# Tuning a nanobody against an Asp23/Gls24 family protein

The target, an Asp23/Gls24 family envelope stress response protein from Pseudonocardia: MTEVRYHVGERLLARLAARHARQVPGVAGLHPAGATARVEGGSAEVALAIVTRLGYNCRDVAVAVQRAVGGALTRYTGLDVRVRVTITDVLLD

The starting nanobody, numbered sequentially rather than by an antibody scheme: DVQLQESGGGLVQAGGSLRLSCAASGSTSSIILRGWWRQAPGKEREFVARITSSGDIGLADSVKGRFTISIDSAENTLALQMNRLKPEDTAVYYCFAISSSMYWGQGTQVTVSS

This is the structural model for those sequences.
């Protein structure tokens, strides 16, 4: 029980990251449990697993997500934010 | 579930100092970081300083060397010491905390006259 408790604040950062990722053109959604964040020292590592829409360049979408999420979280927190994006699927229809 | 109350703002001449305080109450044990934003008239809110639960300090470039952030854990109070104040430091200063949500106080006005 006690060892599975996580910082509630990291969960908030993950939810904010997911929200900003969904606003990026070409993102269809996130994989279930596809947003995590960890704060260590003055840094935040954010991992996002996204689903892209057919017709978008996956690399371009991933870069745009990194930029949007990293920028927003840095403005909110002043942390050094590093964002890792994984594309897990492409939505065909 | 976190309440934040700022104090210590006021009018000061350029070159002077002010110390802002932010008292936190409520569910404070899950806070991962605390800090200060500021907003000048007609400008977007900007980050000023933060301190993490591990004690790591970050400052905006515009205030490095002039502002110091600290926390008194016994009183659950965040402080911002502002030295060598400039007219461009004029703003409403907001304390913020990151936990289950992003919380902030109502702000305290700092006015720096030349």
């Amino acid at each position: 029980m006690t060892e599975v408790r996580y910082h509630v604040g990291e969960r908030l950062l993950a939810r904010l990251a997911a929200r900003h990722a969904r606003q990026v053109p070409g993102v269809a959604g996130l994989h279930p449990a596809g947003a995590t964040a960890r704060v260590e020292g003055g840094s935040a590592e954010v991992a996002l697993a996204i689903v892209t829409r057919l017709g978008y360049n996956c690399r371009d979408v991933a870069v745009a997500v990194q930029r949007a999420v990293g920028g927003a979280l840095t403005r909110y927190t002043g942390l050094d934010v590093r964002v890792r994006v994984t594309i897990t699927d492409v939505l065909l229809d | 579930d976190v309440q934040l109350q700022e104090s210590g703002g006021g009018l000061v001449q350029a070159g002077g100092s002010l110390r802002l305080s932010c008292a936190a109450s409520g569910s404070t044990s899950s806070i991962i970081l605390r800090g200060w934003w500021r907003q000048a008239p007609g400008k977007e809110r900007e980050f000023v300083a933060r301190i993490t639960s591990s004690g790591d300090i970050g400052l905006a470039d515009s205030v490095k060397g002039r502002f110091t952030i600290s926390i008194d854990s016994a009183e659950n109070t965040l402080a911002l010491q502002m030295n060598r104040l400039k007219p461009e430091d004029t703003a409403v200063y907001y304390c913020f905390a990151i936990s289950s949500s992003m919380y902030w106080g109502q702000g305290t006005q700092v006015t720096v006259s030349s």

The site on the target combines a helical face running from R5 to L16, a strand and loop at V39 to G42, and a helix end and loop at R75 to D80. Every structure and binding outcome here is computed, and none is measured.

## CDR1 and CDR3 along the helical face

The first variant is I32->D + S54->A + S99->Y. Binder I32 rests on target G9, S54 grazes target G41, and S99 brushes target V8, G9 and L12. Predicted binding strength is far lower than for the starting design, and no reliable pose emerges. Burying an aspartate against the helix could be costly, though the other changes may contribute.

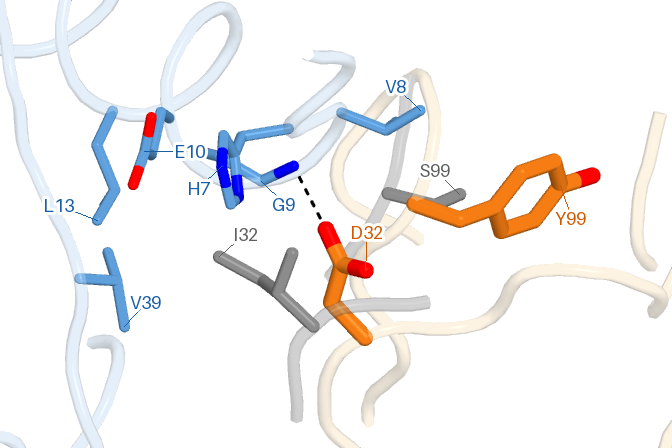
I32->D and S99->Y near target V8, G9 and L13, with old side chains gray, new ones orange and target residues blue. Each close-up shows one of several predicted models, with close polar atoms joined by dashes; a bond that most other predictions lack is treated as absent in the text.

Next is S29->D + S100->D. Binder S29 has no steady contact, while the backbone of S100 hydrogen-bonds to target R15. With this pair, the binder is predicted to bind more avidly, so both changes carry forward. D29 now lies against target R5, D100 keeps the backbone bond, and binder M102 reaches target L16. Acidic residues plausibly suit a helix bearing arginines, but neither change can take the credit alone.

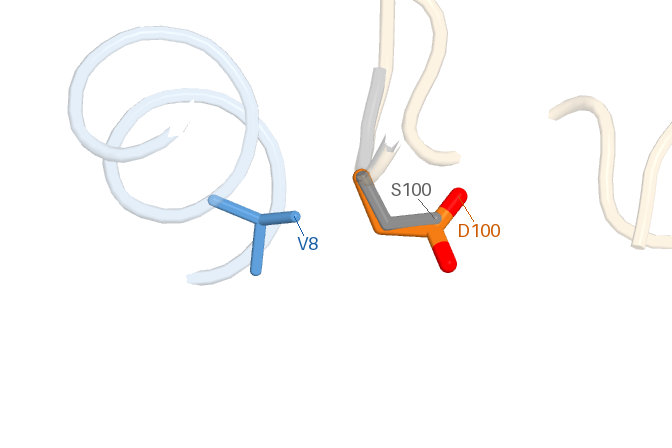
S100->D beside target V8.

In I32->L + L33->R + I98->L, the original I32 contacts target Y6 and G9, L33 contacts target T77 and L79, and I98 skims target L12 and L13. Put simply, the modelled binder sticks much less tightly than the best design so far, with no dependable pose. Arginine at 33 is a suspect, since it brings a charge to a largely nonpolar patch.

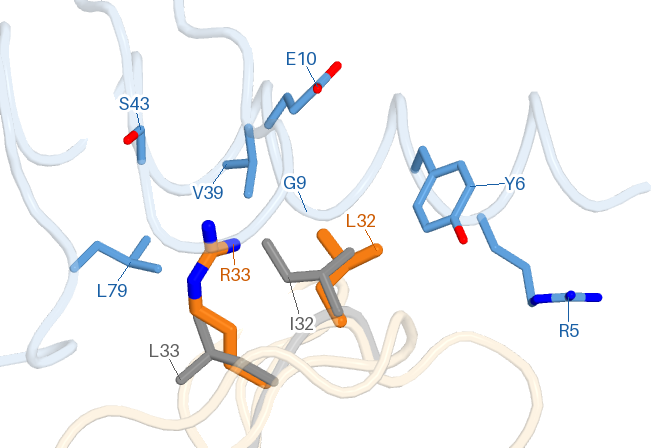
I32->L and L33->R overlaid on the earlier pose, near target Y6, G9 and L79.

## CDR2 at the glycine loops

R50->Y + S53->V replaces two hydrogen-bonding residues. Binder R50 bonds to the backbone of target G42 and G78, and S53 bonds to target Y6. Introduced into this binder, the pair is a major predicted setback, leaving the pose uncertain. Tyrosine probably cannot bridge two loops as arginine does, and valine has no hydroxyl to offer.

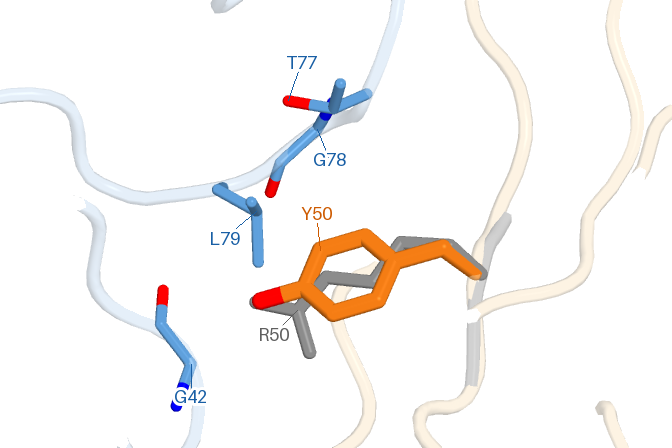
R50->Y overlaid on the earlier pose, near target G42, G78 and L79.

## CDR1 at the start of the helix

D29->Q alters the binder residue lying against target R5. Think of it as neutral for predicted binding, so D29 stays. Glutamine only grazes R5, and binder M102 loses its contact with target L16. Apparently a negative charge at 29 is not essential.

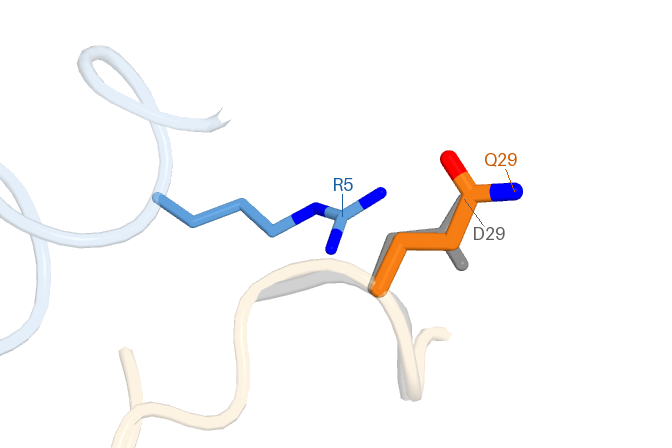
D29->Q beside target R5.

Now I32->L comes alone, at the position touching target Y6 and G9. This variant's affinity is estimated to be higher than that of the best design so far, and it is kept. Leucine holds both contacts and adds target V39, although binder R50 loses its bond to target G42. Branching farther from the backbone may let leucine better fill the space over G9. The earlier loss with I32->L therefore probably involved L33->R, I98->L or both.

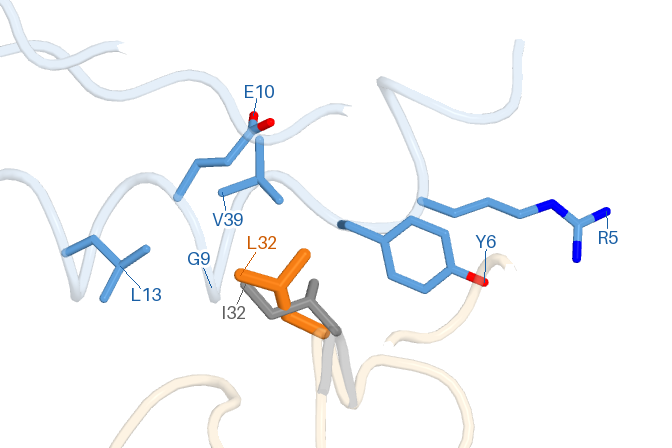
I32->L among target Y6, G9 and V39.

## The CDR2 and CDR3 sides of the interface

Take D56->G + M102->F. Binder D56 sits against target G41 and G42, and M102 against target Y76. Computed binding strength is lower than for the best design so far. F102 spans target L12, L16 and Y76, but G56 hardly reaches its loop, and binder D100 loses its bond to target R15. Binder R50 and T52 gain backbone bonds to target G42 and G41, respectively. The added contacts apparently fail to cover the losses.

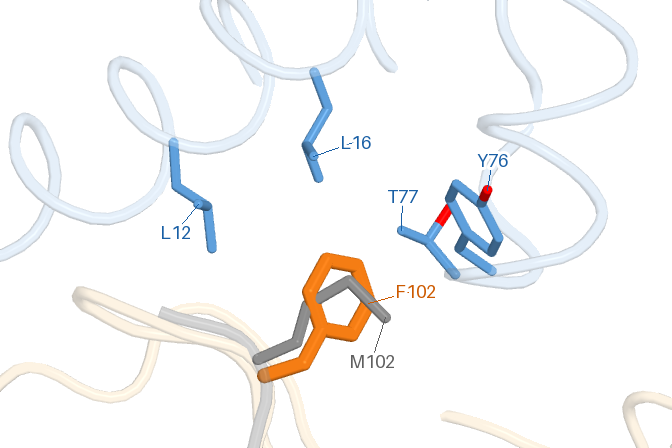
M102->F among target L12, L16 and Y76.

S54->A + I98->W changes two light contacts: binder S54 near target G41, and I98 near target L12, L13 and T77. With these changes, predicted binding is far weaker, and the binder finds no convincing placement. Tryptophan may be too large for this space, but S54->A has now appeared in two poorly rated variants and cannot be cleared.

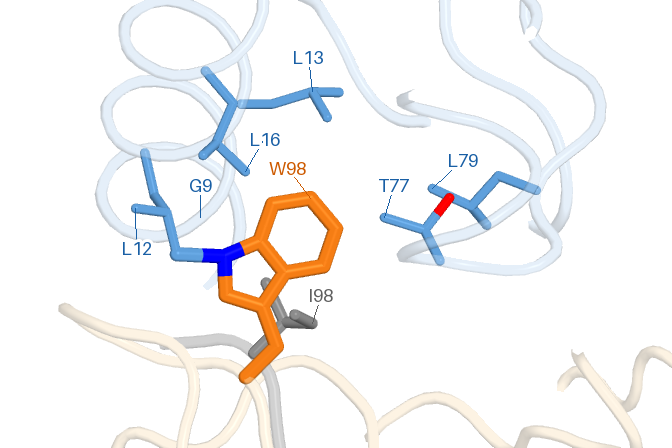
I98->W near target L12, L13 and T77.

D56->G by itself removes the side chain covering target G41 and G42. Put simply, it makes the binder stick much less tightly in the prediction. Binder R50 and T52 again gain their backbone bonds, so counting hydrogen bonds would mislead here. Lost packing or a floppier CDR2 could be responsible. Since D56->G + M102->F loses less, phenylalanine at 102 seems to help alongside G56.

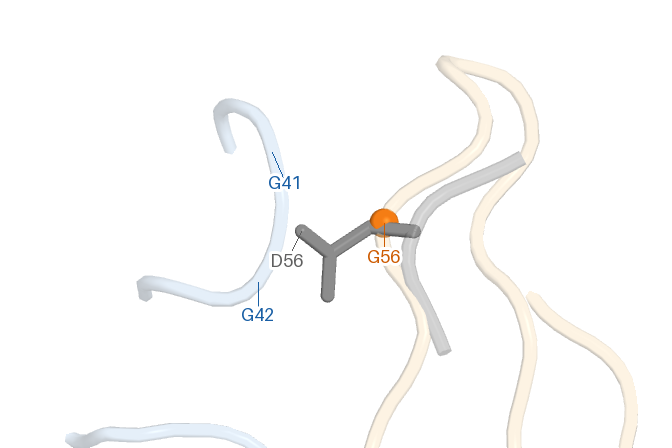
D56->G beside target G41 and G42.

## CDR1 and CDR2 around Y6 and the loops

In D29->I + S30->K + R50->H, binder D29 starts out brushing target Y6, S30 brushes target Y6 and V8, and R50 lies on target G78 and bonds to its backbone. Introduced together, these are a large setback for modelled binding, with no trustworthy pose. Histidine is probably too short to replace arginine, and lysine adds positive charge near target R5.

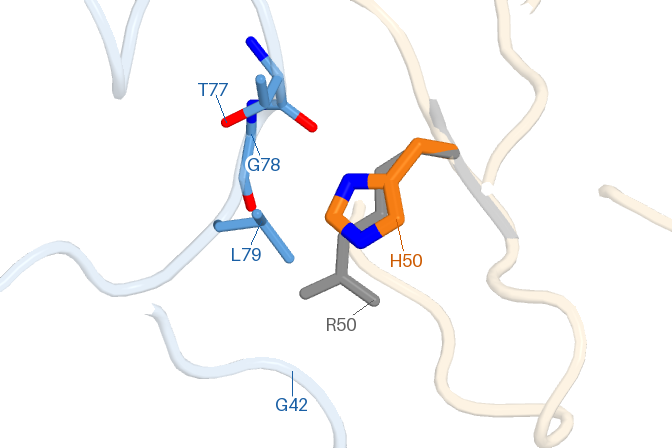
R50->H overlaid on the earlier pose, near target G42 and G78.

Then comes S53->L + S54->H + D100->A. Binder S53 contacts target Y6, S54 grazes target G41, and D100 bonds through its backbone to target R15. Think of this set as a downgrade to predicted binding. L53 keeps Y6, H54 settles against target E40 and G41, and A100 retains the backbone bond. Binder R50 and T52 also gain bonds to the target's G41–G42 loop. These contacts do not explain the decline.

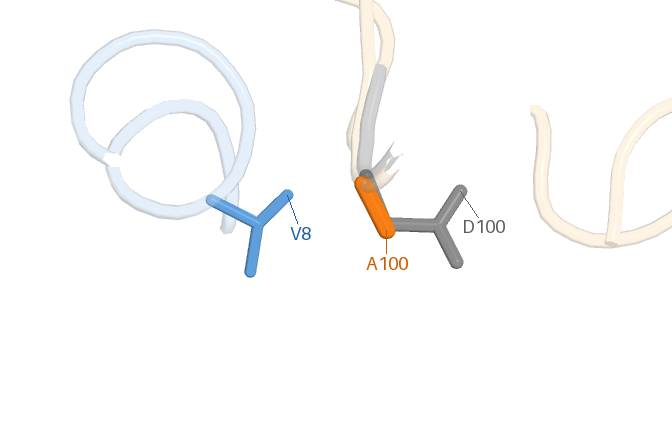
D100->A beside target V8.

S30->R + R50->W revisits binder S30, close to target Y6 and V8, and R50, bonded to target G78. The variant's affinity is estimated to be far below that of the best design so far, and its pose is unresolved. All three replacements of R50 accompany large losses, which suggests its reach and hydrogen-bond donors matter, though each comes with other changes.

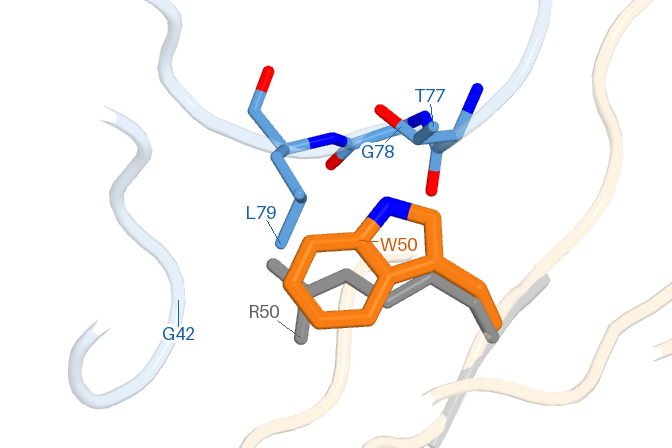
R50->W overlaid on the earlier pose, near target G42, G78 and L79.

For L32->F + D56->T, the starting contacts are target Y6, G9 and V39 for binder L32, and target G41 and G42 for D56. Predicted binding strength drops sharply. F32 touches target R5 and G9 but gives up Y6 and V39, while T56 keeps only G41. Binder D29 gains a backbone bond to R5, and I98 gains contact with target T77. The ring may fit poorly where leucine sits, or the lost G42 contact may matter.

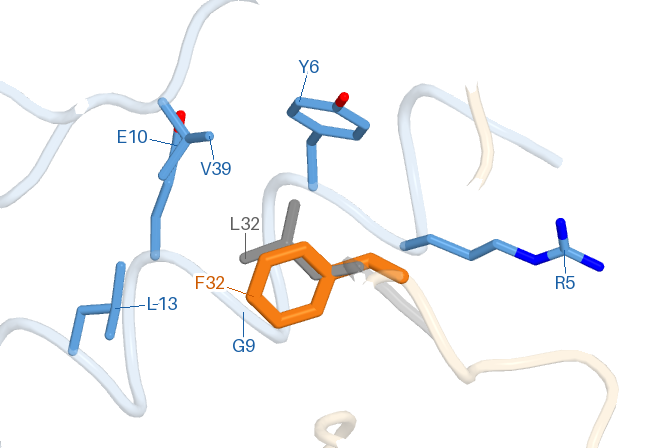
L32->F near target R5, Y6, G9 and V39.

T52->S trims a methyl group from a binder residue that lightly touches target G41 and L79. With it, the binder is expected to bind less avidly. Serine still grazes G41 but no longer reaches L79. The methyl may fill a small gap or steady CDR2.

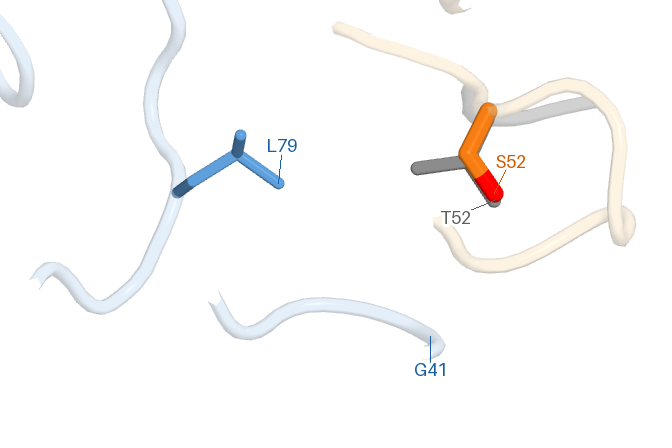
T52->S near target G41 and L79.

## The Y76 patch and the flanking loops

L33->F + D56->Y + F96->Y enlarges three binder residues: L33 on target L79, D56 on target G41 and G42, and F96 at the edge of target Y76. Put simply, the computed binder sticks far less tightly, and no clear pose forms. Crowding is plausible, but it cannot be pinned on one position.

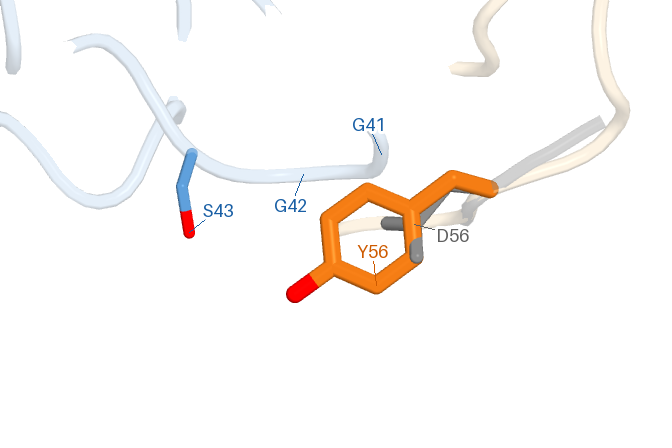
D56->Y overlaid on the earlier pose, near target G41, G42 and S43.

In D56->G + F96->L + M102->F, binder D56 again starts on target G41 and G42, while F96 skims target Y76 and M102 presses on it. Introduced into this binder, the trio is a predicted improvement, and all three changes carry forward. F102 covers target L12, L16 and Y76, G56 hardly touches its loop, and binder R50 regains target G42. Binder W37 picks up target T77 as F47 loses it, and the bonds from W37 to target Y76 and D100 to target R15 disappear.

Only F96->L separates this variant from the less favorable D56->G + M102->F, so it makes the difference in this setting. L96 still only skims Y76, so the benefit may be indirect, perhaps by leaving room for F102.

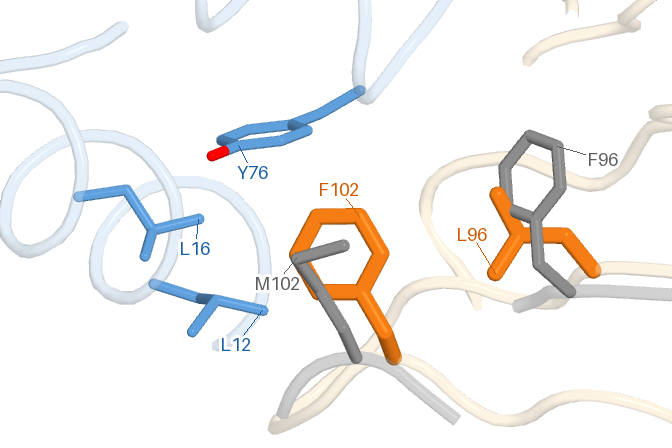
M102->F and F96->L near target L12, L16 and Y76.

S30->W + G56->S + D100->Y alters three faint contacts: binder S30 with target R5, G56 with target G41 and G42, and D100 with target V8, L12 and R15. Think of it as a steep downgrade in predicted binding. W30 lies on R5, Y100 lies on V8, and S56 contacts G41 and bonds to the G42 backbone. Binder L32 and S53 gain interactions with target L13 and Y6, but R50 and T52 lose their bonds to the G41–G42 loop. Serine may displace them, or the new rings may shift the binder.

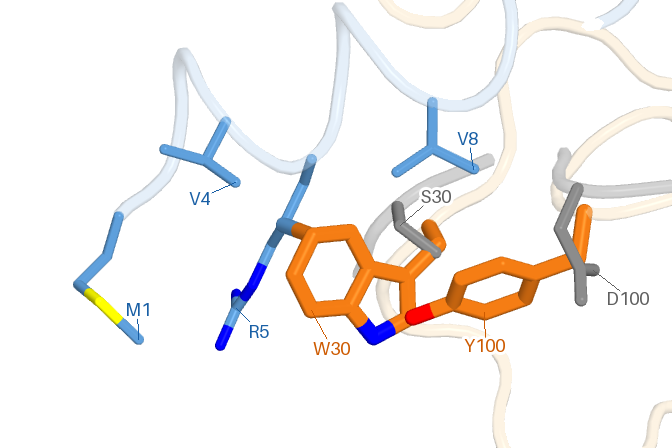
S30->W and D100->Y near target R5 and V8.

## What this target wants

The best design overall carries S29->D + I32->L + D56->G + F96->L + S100->D + M102->F. It has a confidently modelled interface and is predicted to bind far better than the start.

Its sequence: DVQLQESGGGLVQAGGSLRLSCAASGSTDSILLRGWWRQAPGKEREFVARITSSGGIGLADSVKGRFTISIDSAENTLALQMNRLKPEDTAVYYCLAISDSFYWGQGTQVTVSS

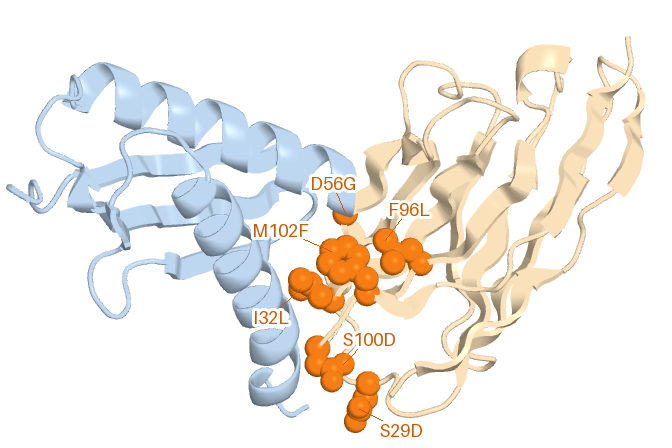
The final complex, with the target pale blue, the binder pale orange and side chains that differ from the start as orange spheres.

The predictions favor medium-sized hydrophobic side chains at the center: binder L32 over target G9 and V39, L33 on target T77 and L79, and I98 on T77. The target's L12, L16 and Y76 patch suits an aromatic F102, paired with the smaller L96. Framework W37 and F47 cover the target's R75 to G78 stretch.

The target's glycine loops offer exposed backbone, which favors hydrogen-bonding partners: binder R50 for target G42 and G78, and T52 and S54 for G41. At the rim, binder S53 meets target Y6, and position 29 accepts aspartate or glutamine beside target R5.

The predictions argue against shortening T52 or using G56 without the accompanying CDR3 changes. Less certainly, because these changes come in groups, they disfavor replacing R50, putting charges at 32 or 33, and adding bulky rings at 32, 33, 56 or 98. Several weaker variants gain contacts, so extra contacts alone are a poor guide to predicted binding.